Interviewer: The target is a factor H binding protein domain-containing protein from Neisseria.

Target sequence: MATDEDKLPKAGSFQYEGRAFGGNGVLSKESLDNHNGVFRYTIDFDLRKGSGSIEGMEQYGKIKLEEAAIERIPYGENGSSLGLKDRVSYFGVNEGVATSEKDNEIKKYHLGIFGEAANEVAGAVSQEHKYQAVIGFGGEKK

Starting antibody Fv: VH: QVQLVQSGAELKKPGSSVKVSCKASGYTFTDDAMNWVKQAPGQGLEWIGRINPENGITHYNQDFKDKATLTVDKSTNTAYMELSSLRSEDTAVYYCARSSVTAILDWGQGTLVTVSS VL: DIQMTQSPSTLSASVGDRVTITCKASENIDDQLSWYQQKPGKAPKLLIYGADTLRTGVPSRFSGSGSGTDFTLTISSLQPDDFATYYCGQIYGFPWTFGQGTKVEVK

Co-folded model of the target and the binder:
């Protein structure tokens, strides 16, 4: 579940690693590996900021998840995409900038922090003028 | 444009202390960490530590924890590093440097501290 | 502590040469590697962060690559302004550490 404010680390920098996959028609683990990405993200809890990248998705090249503030985010469309319900707020990135080497329509990302000790992150990347995310990602604290 | 302007060169005797200042402009001072880096003559770069100006939280390189003290003054957008019990091996140029989560982004011009008997 | 080892320590080159500098981390640092340029009497200047991302305003003849432990800075066609000392640095883990530097000098 989303990490409560009093359970967020007060200080320190943490690295997260996991996978990324296509949005529409989400690929199974048995799908083509060339559509799977490696997701990496760093959260600096001293500064309450994060940044990261997604690599290995051929149609996008390297995707930069540019630096963004970690803040309290009220429930909304991004909260729904993370599987949150009932107007639950969460901590994470609401609208970070995402850029792709190969796809100029890649525009933004959102990310939530989960677990008793901020053990996991999850989120998605969106294109300009699209309601649905085109890439989902998740990672665990290393 | 970001500027980090450091105080001028210092000539100090062994056993004394020195406080170097770094005045920041061109960005929100409390948004990014302020770092200090040592460069001894003809040598490379050695990270001393950093401070979060918003709340004063510090991380020190263990090699400097008894040598350097980092502070900030949010009202003047100024970071400080105090070096204590100066010895000849403390002779170096000291840089302040702004960092985000992605990199050390901008550096001050450096302050030469010379420790000589 | 994460040790950063650069090679070569000194490199003699001519204008127009392709220059390659390597940096090896003693343990995995993902892509959290930056490259800095320093000229005598001047502060270091950030060229590349995230292993391969050029800072705004840095000439495109500079490029970076690598992840994990092995990283490379490349200058595709050396210019007179590029004679300097280059450092790699990691921000993956405290203490943050730098390589010992690579001096690029006139052949």
């Amino acid at each position: 579940m989303a990490t409560d404010e009093d359970k967020l680390p007060k200080a320190g920098s943490f690295q997260y690693e996991g996978r990324a996959f296509g949005g529409n028609g989400v690929l199974s683990k048995e799908s083509l590996d060339n559509h799977n990405g490696v997701f990496r993200y760093t959260i600096d809890f001293d500064l309450r900021k994060g940044s990261g990248s997604i690599e290995g998705m051929e149609q996008y090249g390297k995707i930069k998840l540019e630096e963004a503030a970690i803040e309290r985010i009220p429930y909304g469309e991004n909260g729904s995409s993370l599987g949150l319900k009932d107007r639950v707020s969460y901590f994470g990135v609401n609208e970070g900038v995402a850029t792709s080497e190969k796809d100029n329509e890649i525009k933004k990302y959102h990310l939530g922090i989960f677990g008793e000790a901020a053990n996991e992150v999850a989120g998605a990347v969106s294109q300009e003028h699209k309601y649905q995310a085109v890439i989902g990602f998740g990672g665990e604290k290393k | 444009q970001v500027q980090l302007v450091q105080s001028g060169a210092e000539l100090k005797k062994p056993g004394s202390s020195v406080k170097v200042s770094c005045k920041a402009s061109g960005y929100t001072f409390t948004d990014d960490a302020m770092n200090w880096v040592k460069q001894a003559p003809g040598q490379g770069l050695e990270w001393i530590g950093r401070i979060n100006p918003e709340n004063g939280i510090t991380h020190y390189n263990q090699d400097f924890k008894d040598k350097a003290t980092l502070t900030v003054d949010k009202s003047t957008n100024t970071a400080y590093m105090e070096l204590s019990s100066l010895r000849s091996e403390d002779t170096a140029v000291y840089y302040c440097a702004r960092s985000s989560v992605t990199a050390i982004l901008d550096w001050g011009q450096g302050t030469l501290v010379t420790v000589s008997s | 502590d994460i040790q950063m080892t650069q090679s070569p320590s000194t490199l003699s080159a001519s204008v127009g040469d392709r220059v390659t500098i390597t940096c090896k981390a003693s343990e995995n640092i993902d892509d959290q590697l930056s490259w800095y340029q320093q000229k005598p009497g001047k502060a270091p200047k950030l060229l590349i962060y995230g292993a391969d991302t050029l800072r705004t305003g840095v000439p495109s003849r500079f490029s970076g690559s690598g992840s994990g432990t092995d990283f490379t800075l490349t200058i595709s066609s050396l210019q007179p302004d590029d004679f300097a000392t280059y450092y790699c640095g990691q921000i993956y883990g405290f203490p943050w550490t730098f390589g010992q530097g690579t001096k690029v000098e006139v052949k």

Designer: Every structure and effect on binding here is a model's prediction, plausible perhaps, but never measured.

Interviewer: With each chain numbered sequentially, H: and L: marking the antibody's heavy and light chains, and target residues unprefixed, what does H:S100Q do?

Designer: H:S100, in CDR-H3, hydrogen-bonds to E67. The substitution is predicted to make no real difference, so the starting design remains the running best. Glutamine packs against E67 instead, perhaps an even trade, while neighboring H:V101 loses its packing on D44 and G50.

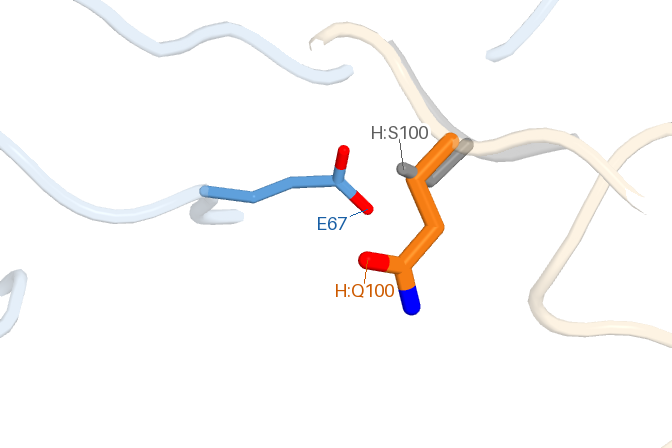
H:S100Q beside E67, with the old side chain in gray, the new one in orange and target residues in blue. The close-ups each come from a single predicted structure, whose polar contacts are dashed; the description keeps to bonds found in a majority of the models.

Interviewer: What about H:A33L?

Designer: This CDR-H1 alanine rests against L47. Leucine comes out behind in the prediction. It reaches D46 as well as L47, but H:I57 loses contact with A11. The extra bulk may shift how the heavy chain sits.

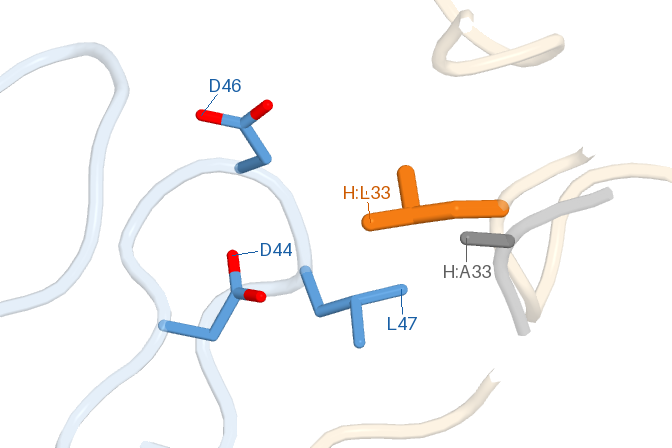
H:A33L with D44, D46 and L47.

Interviewer: And H:V101P?

Designer: H:V101 lies against T42, D44, G50 and E67, and its backbone hydrogen-bonds to E67. Proline is predicted to destabilize the complex severely, and the model cannot place the antibody with confidence. Proline restricts the backbone and lacks an amide hydrogen, so it probably cannot reproduce valine's fit.

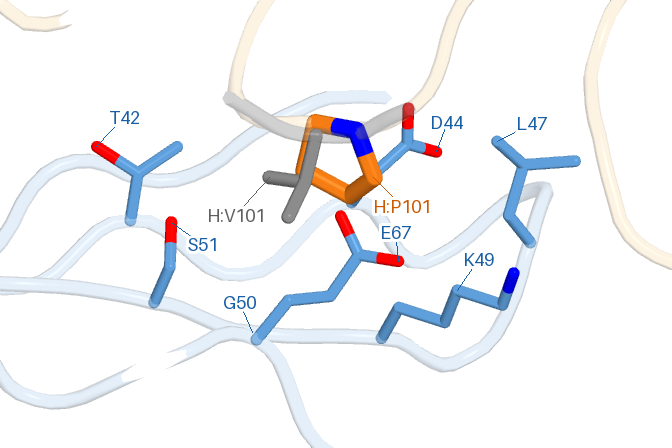
H:V101P among T42, D44, L47, K49, G50, S51 and E67.

Interviewer: In the light chain, how does L:Y92F fare?

Designer: This CDR-L3 tyrosine packs against Q15, makes a backbone hydrogen bond to it, and hydrogen-bonds to K142. Phenylalanine is predicted to be very harmful, leaving no reliable binding geometry. Only the hydroxyl is removed, so polarity at the ring's tip may matter, though an uncertain structure cannot show why.

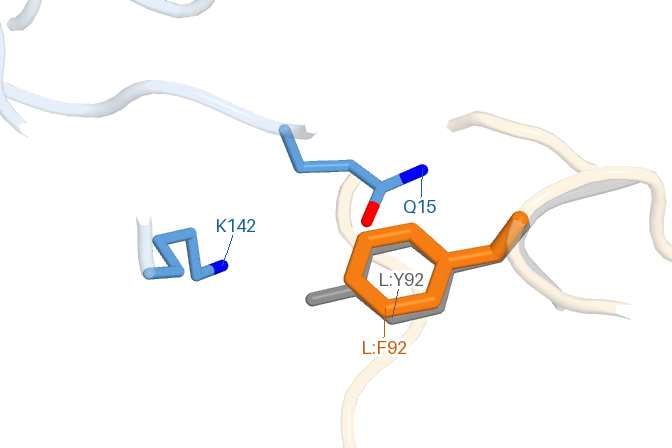
L:Y92F with Q15 and K142.

Interviewer: What happens with H:N55I?

Designer: H:N55, in CDR-H2, only grazes D46. The substitution is predicted to be harmless but no help, and it is not kept. Isoleucine makes no lasting target contact, and there was apparently little to lose.

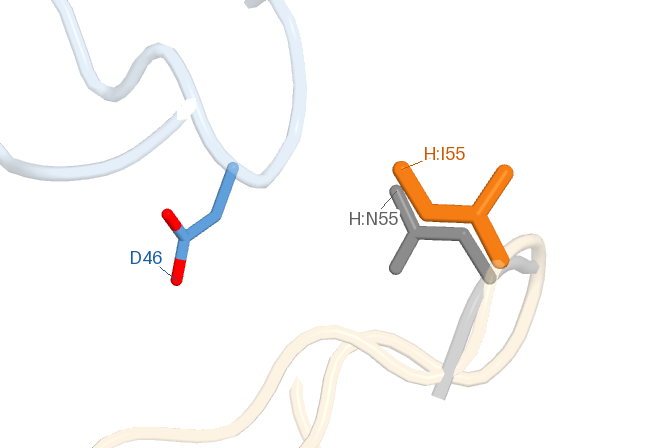
H:N55I near D46.

Interviewer: How about the charge reversal H:D31R?

Designer: H:D31, in CDR-H1, hydrogen-bonds to K49 through its backbone. Arginine is predicted to stabilize the complex, and this becomes the running best. The backbone bond persists and H:I57 slips off A11, so contacts do not explain the gain. Positive charge might suit a region where the acidic H:D32 and E67 sit close together.

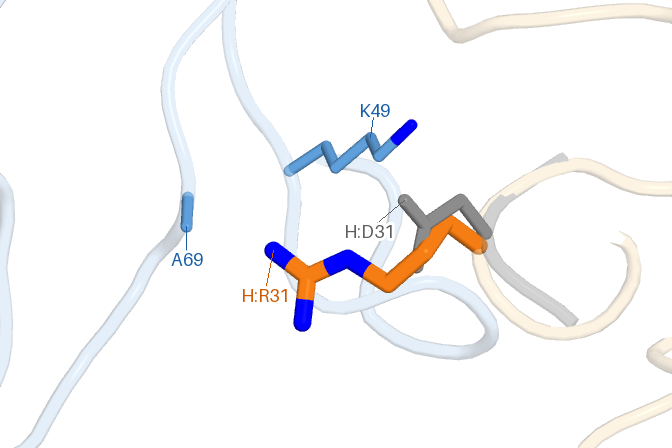
H:D31R with K49 and A69.

Interviewer: What does H:A33T do on that background?

Designer: It replaces the alanine resting on L47, and it comes out far behind in the prediction. Threonine still touches L47, but H:N52 no longer does, and H:V101 loses packing against K49. Together with the leucine result, this suggests little room for more than a methyl group.

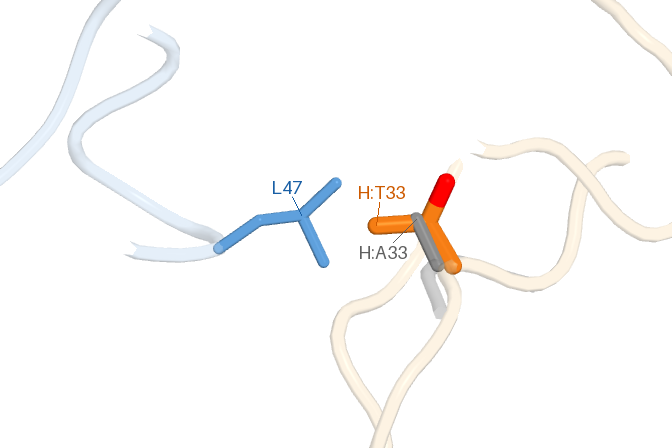
H:A33T beside L47.

Interviewer: And H:S99R?

Designer: H:S99, in CDR-H3, just brushes L47. Arginine is predicted to destabilize the complex greatly, and no trustworthy arrangement emerges. The acidic D44 is nearby, but such a long side chain may not fit where serine does.

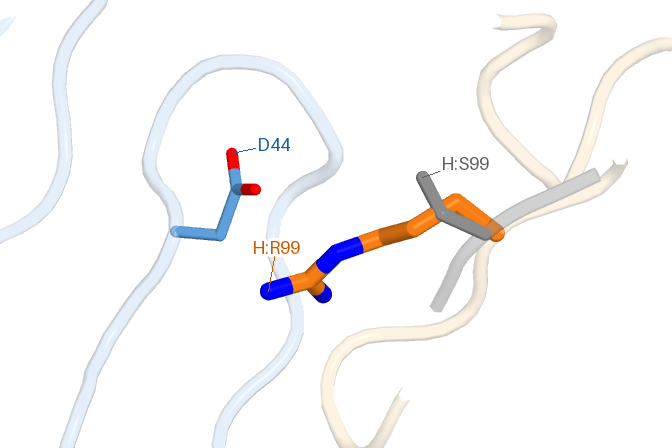
H:S99R laid onto the earlier design's pose, with D44.

Interviewer: The next round combines H:R31W and H:I57Y. What happens?

Designer: H:R31 has its backbone bond to K49, while H:I57, in CDR-H2, lightly touches K10, A11 and D46. The pair is predicted to be harmful. Tryptophan keeps the backbone bond and tyrosine packs on A11 and D46, but H:V101 loses D44 and G50, and L:T53 loses K64. The large rings may shift the antibody, though neither can be blamed individually.

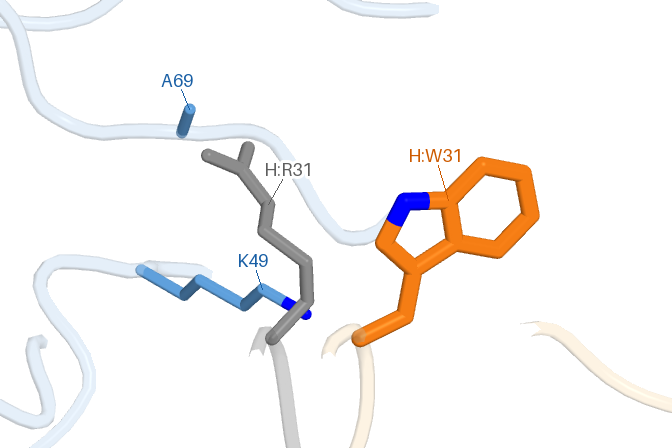
H:R31W with K49 and A69.

Interviewer: What about L:Y92V?

Designer: In the running best, the tyrosine packs on Q15 and bonds to it through the backbone. The prediction puts valine behind. It retains the packing but loses that bond, while H:S100 loses its bond to E67 and H:V101 its contact with D44. Since phenylalanine also fares poorly, a purely hydrophobic side chain seems insufficient here.

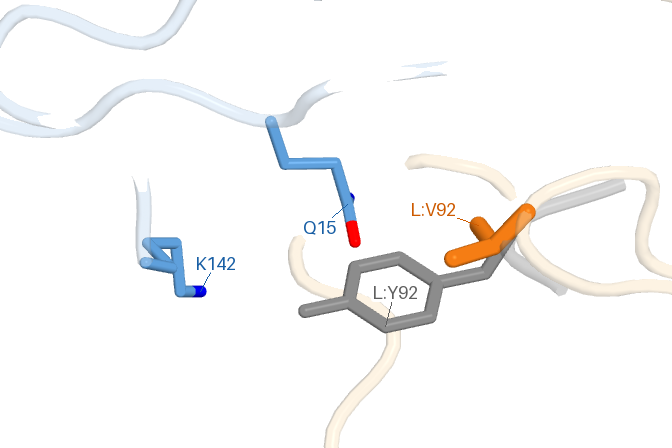
L:Y92V with Q15 and K142.

Interviewer: And H:R31P?

Designer: Arginine's contact is still the backbone bond to K49. Proline is predicted to destabilize the complex. That bond survives, as it does with every residue tried here, so it cannot account for the differences. Arginine's charge or flexibility may be what counts.

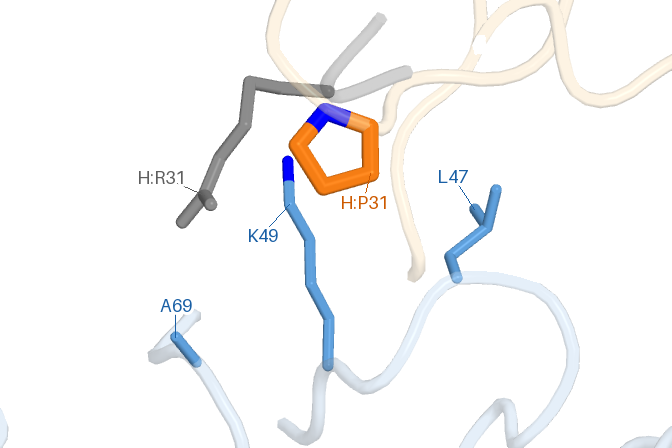
H:R31P with L47, K49 and A69.

Interviewer: How do H:D32E and L:T53G do together?

Designer: H:D32, in CDR-H1, forms a salt bridge with K49 while lying near the like-charged E67, and L:T53, in CDR-L2, packs against K64. Together they come out behind in the prediction. Each new residue makes only glancing contact with its lysine. L:D52 gains a salt bridge to K64, but H:V101 loses D44 and G50. Glutamate may be too long and glycine too small, but this round cannot separate their effects.

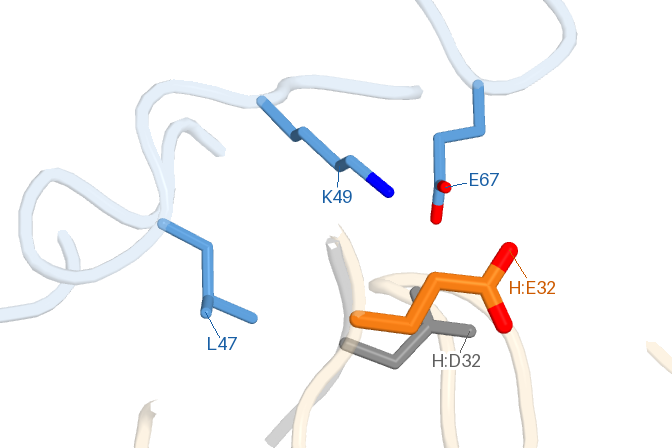
H:D32E with L47, K49 and E67.

Interviewer: What does L:D30S change?

Designer: This CDR-L1 aspartate packs against R40 and forms a salt bridge with K142, though the acidic E17 is close. Serine is predicted to be harmful. It scarcely reaches R40, and the loss spreads: L:D31 gives up its salt bridge to K62, and L:Q32 its hydrogen bond to T42. Attraction to the basic residues probably outweighs repulsion from E17 and helps position the loop.

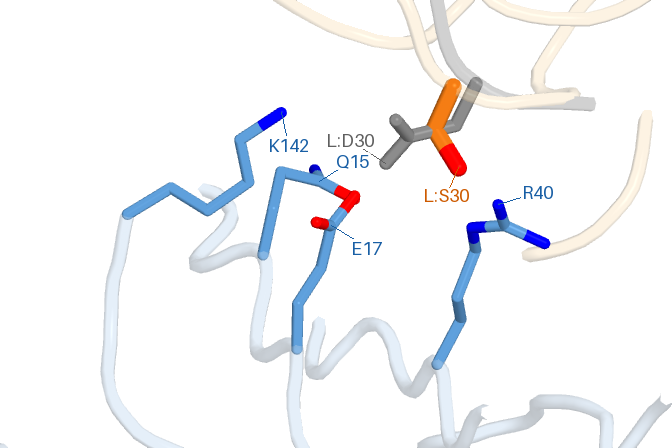
L:D30S with Q15, E17, R40 and K142.

Interviewer: What about L:N28S with L:Y92R?

Designer: L:N28, in CDR-L1, has only a faint contact with K142, and L:Y92 has its packing and backbone bond at Q15. The combination is predicted to destabilize the complex. Serine has no persistent contact. Arginine packs on Q15 and hydrogen-bonds to it, but brings positive charge near K142. Packing between L:D30 and R40 and between H:V101 and K49 disappears, as does the salt bridge from L:D31 to K62. Repulsion is a plausible cause, although the serine may contribute.

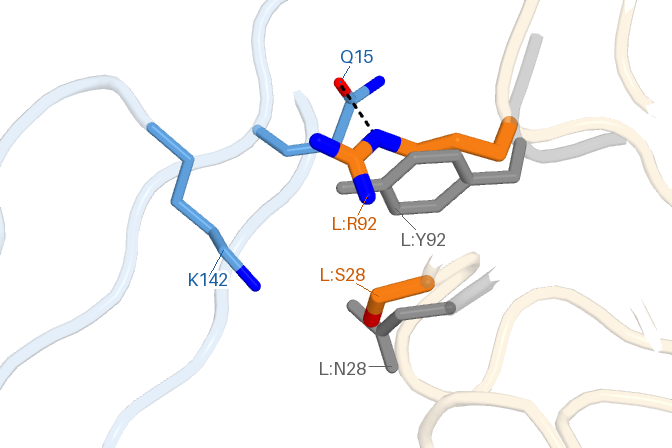
L:Y92R and L:N28S with Q15 and K142.

Interviewer: And H:I57L with H:L105Y?

Designer: H:I57 skims K10, A11 and D46, while H:L105, in CDR-H3, has no regular contact with the target. This pair comes out ahead in the prediction, and both join H:R31 in the running best. Leucine packs on A11 and D46, while tyrosine makes no steady target contact. H:S100 gains a hydrogen bond to K49 and H:T102 gains one to E67, although H:V101 loses its backbone bond to E67. Leucine may fit better, or tyrosine may reshape CDR-H3 indirectly, so the credit belongs to the pair.

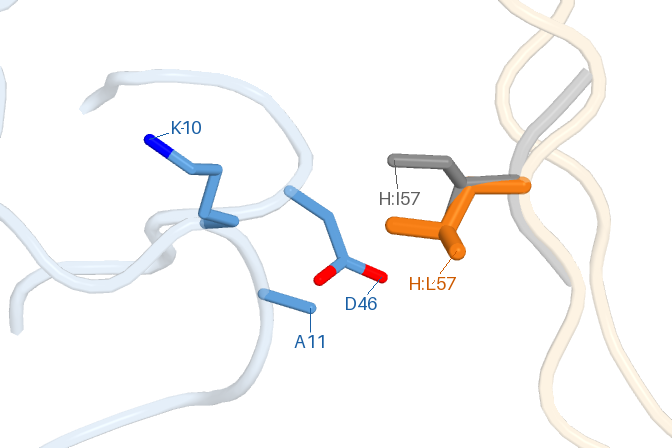
H:I57L with K10, A11 and D46.

Interviewer: How does H:N52V fare?

Designer: H:N52, in CDR-H2, hydrogen-bonds to the backbone of D46 and packs against L47. Valine is predicted to be helpful and is carried forward. It packs on both D46 and L47, while H:N55 takes over bonding to the D46 backbone. L:Y92 regains its bond to K142, and H:A33 loses contact with L47. A nonpolar side chain probably suits L47 better, especially when a neighbor supplies the hydrogen bond.

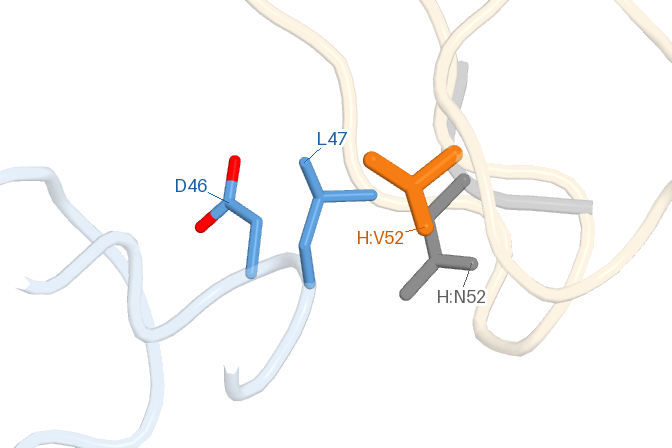
H:N52V with D46 and L47.

Interviewer: Which design is best overall?

Designer: The one carrying H:D31R, H:N52V, H:I57L and H:L105Y. It comes out far ahead of the start in the prediction, with a confidently modelled interface.

Final sequence: VH: QVQLVQSGAELKKPGSSVKVSCKASGYTFTRDAMNWVKQAPGQGLEWIGRIVPENGLTHYNQDFKDKATLTVDKSTNTAYMELSSLRSEDTAVYYCARSSVTAIYDWGQGTLVTVSS VL: DIQMTQSPSTLSASVGDRVTITCKASENIDDQLSWYQQKPGKAPKLLIYGADTLRTGVPSRFSGSGSGTDFTLTISSLQPDDFATYYCGQIYGFPWTFGQGTKVEVK

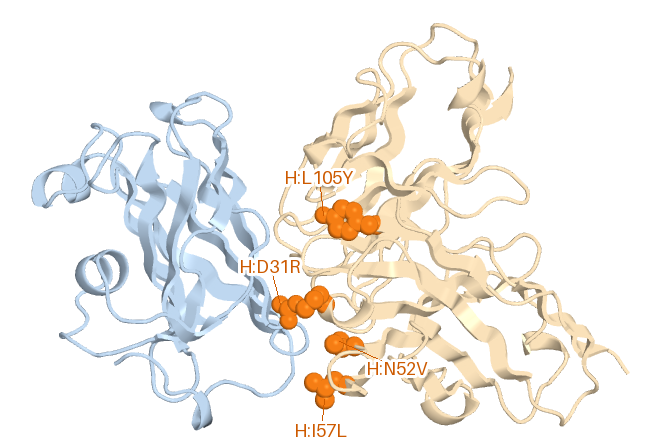
The whole final complex, with the target in pale blue, the antibody in pale orange and side chains that differ from the start as orange spheres.

Interviewer: So what does this target want from a binder?

Designer: The predictions favor a compact hydrophobic side chain at H:V101, lying across T42, D44, K49, G50 and E67, with its backbone free to hydrogen-bond. Around the target's D46 and L47 loop, they favor valine at H:52 and, at least alongside H:Y105, leucine at H:57. Polar partners complete that patch: H:R50 pairs with D44 and D46, while H:N55 and H:H59 hydrogen-bond to D46. Arginine is preferred at H:31, for reasons the contacts leave open.

The target's basic residues are met by aspartates: H:D32 for K49, L:D30 for R40 and K142, and L:D31 and L:D52 for K62. Of these, only L:D30 is substituted on its own. At L:92, facing Q15 and K142, tyrosine is favored over every alternative tried, probably because it offers both a ring and a polar tip.

The predictions argue against enlarging H:A33, arginine at H:99, proline at H:31 or H:101, and removing the charge of L:D30 or the hydroxyl of L:Y92. Positive charge beside K142 also looks risky. An added contact is not enough on its own, since a bulkier residue can touch more of the target while contacts elsewhere slip away.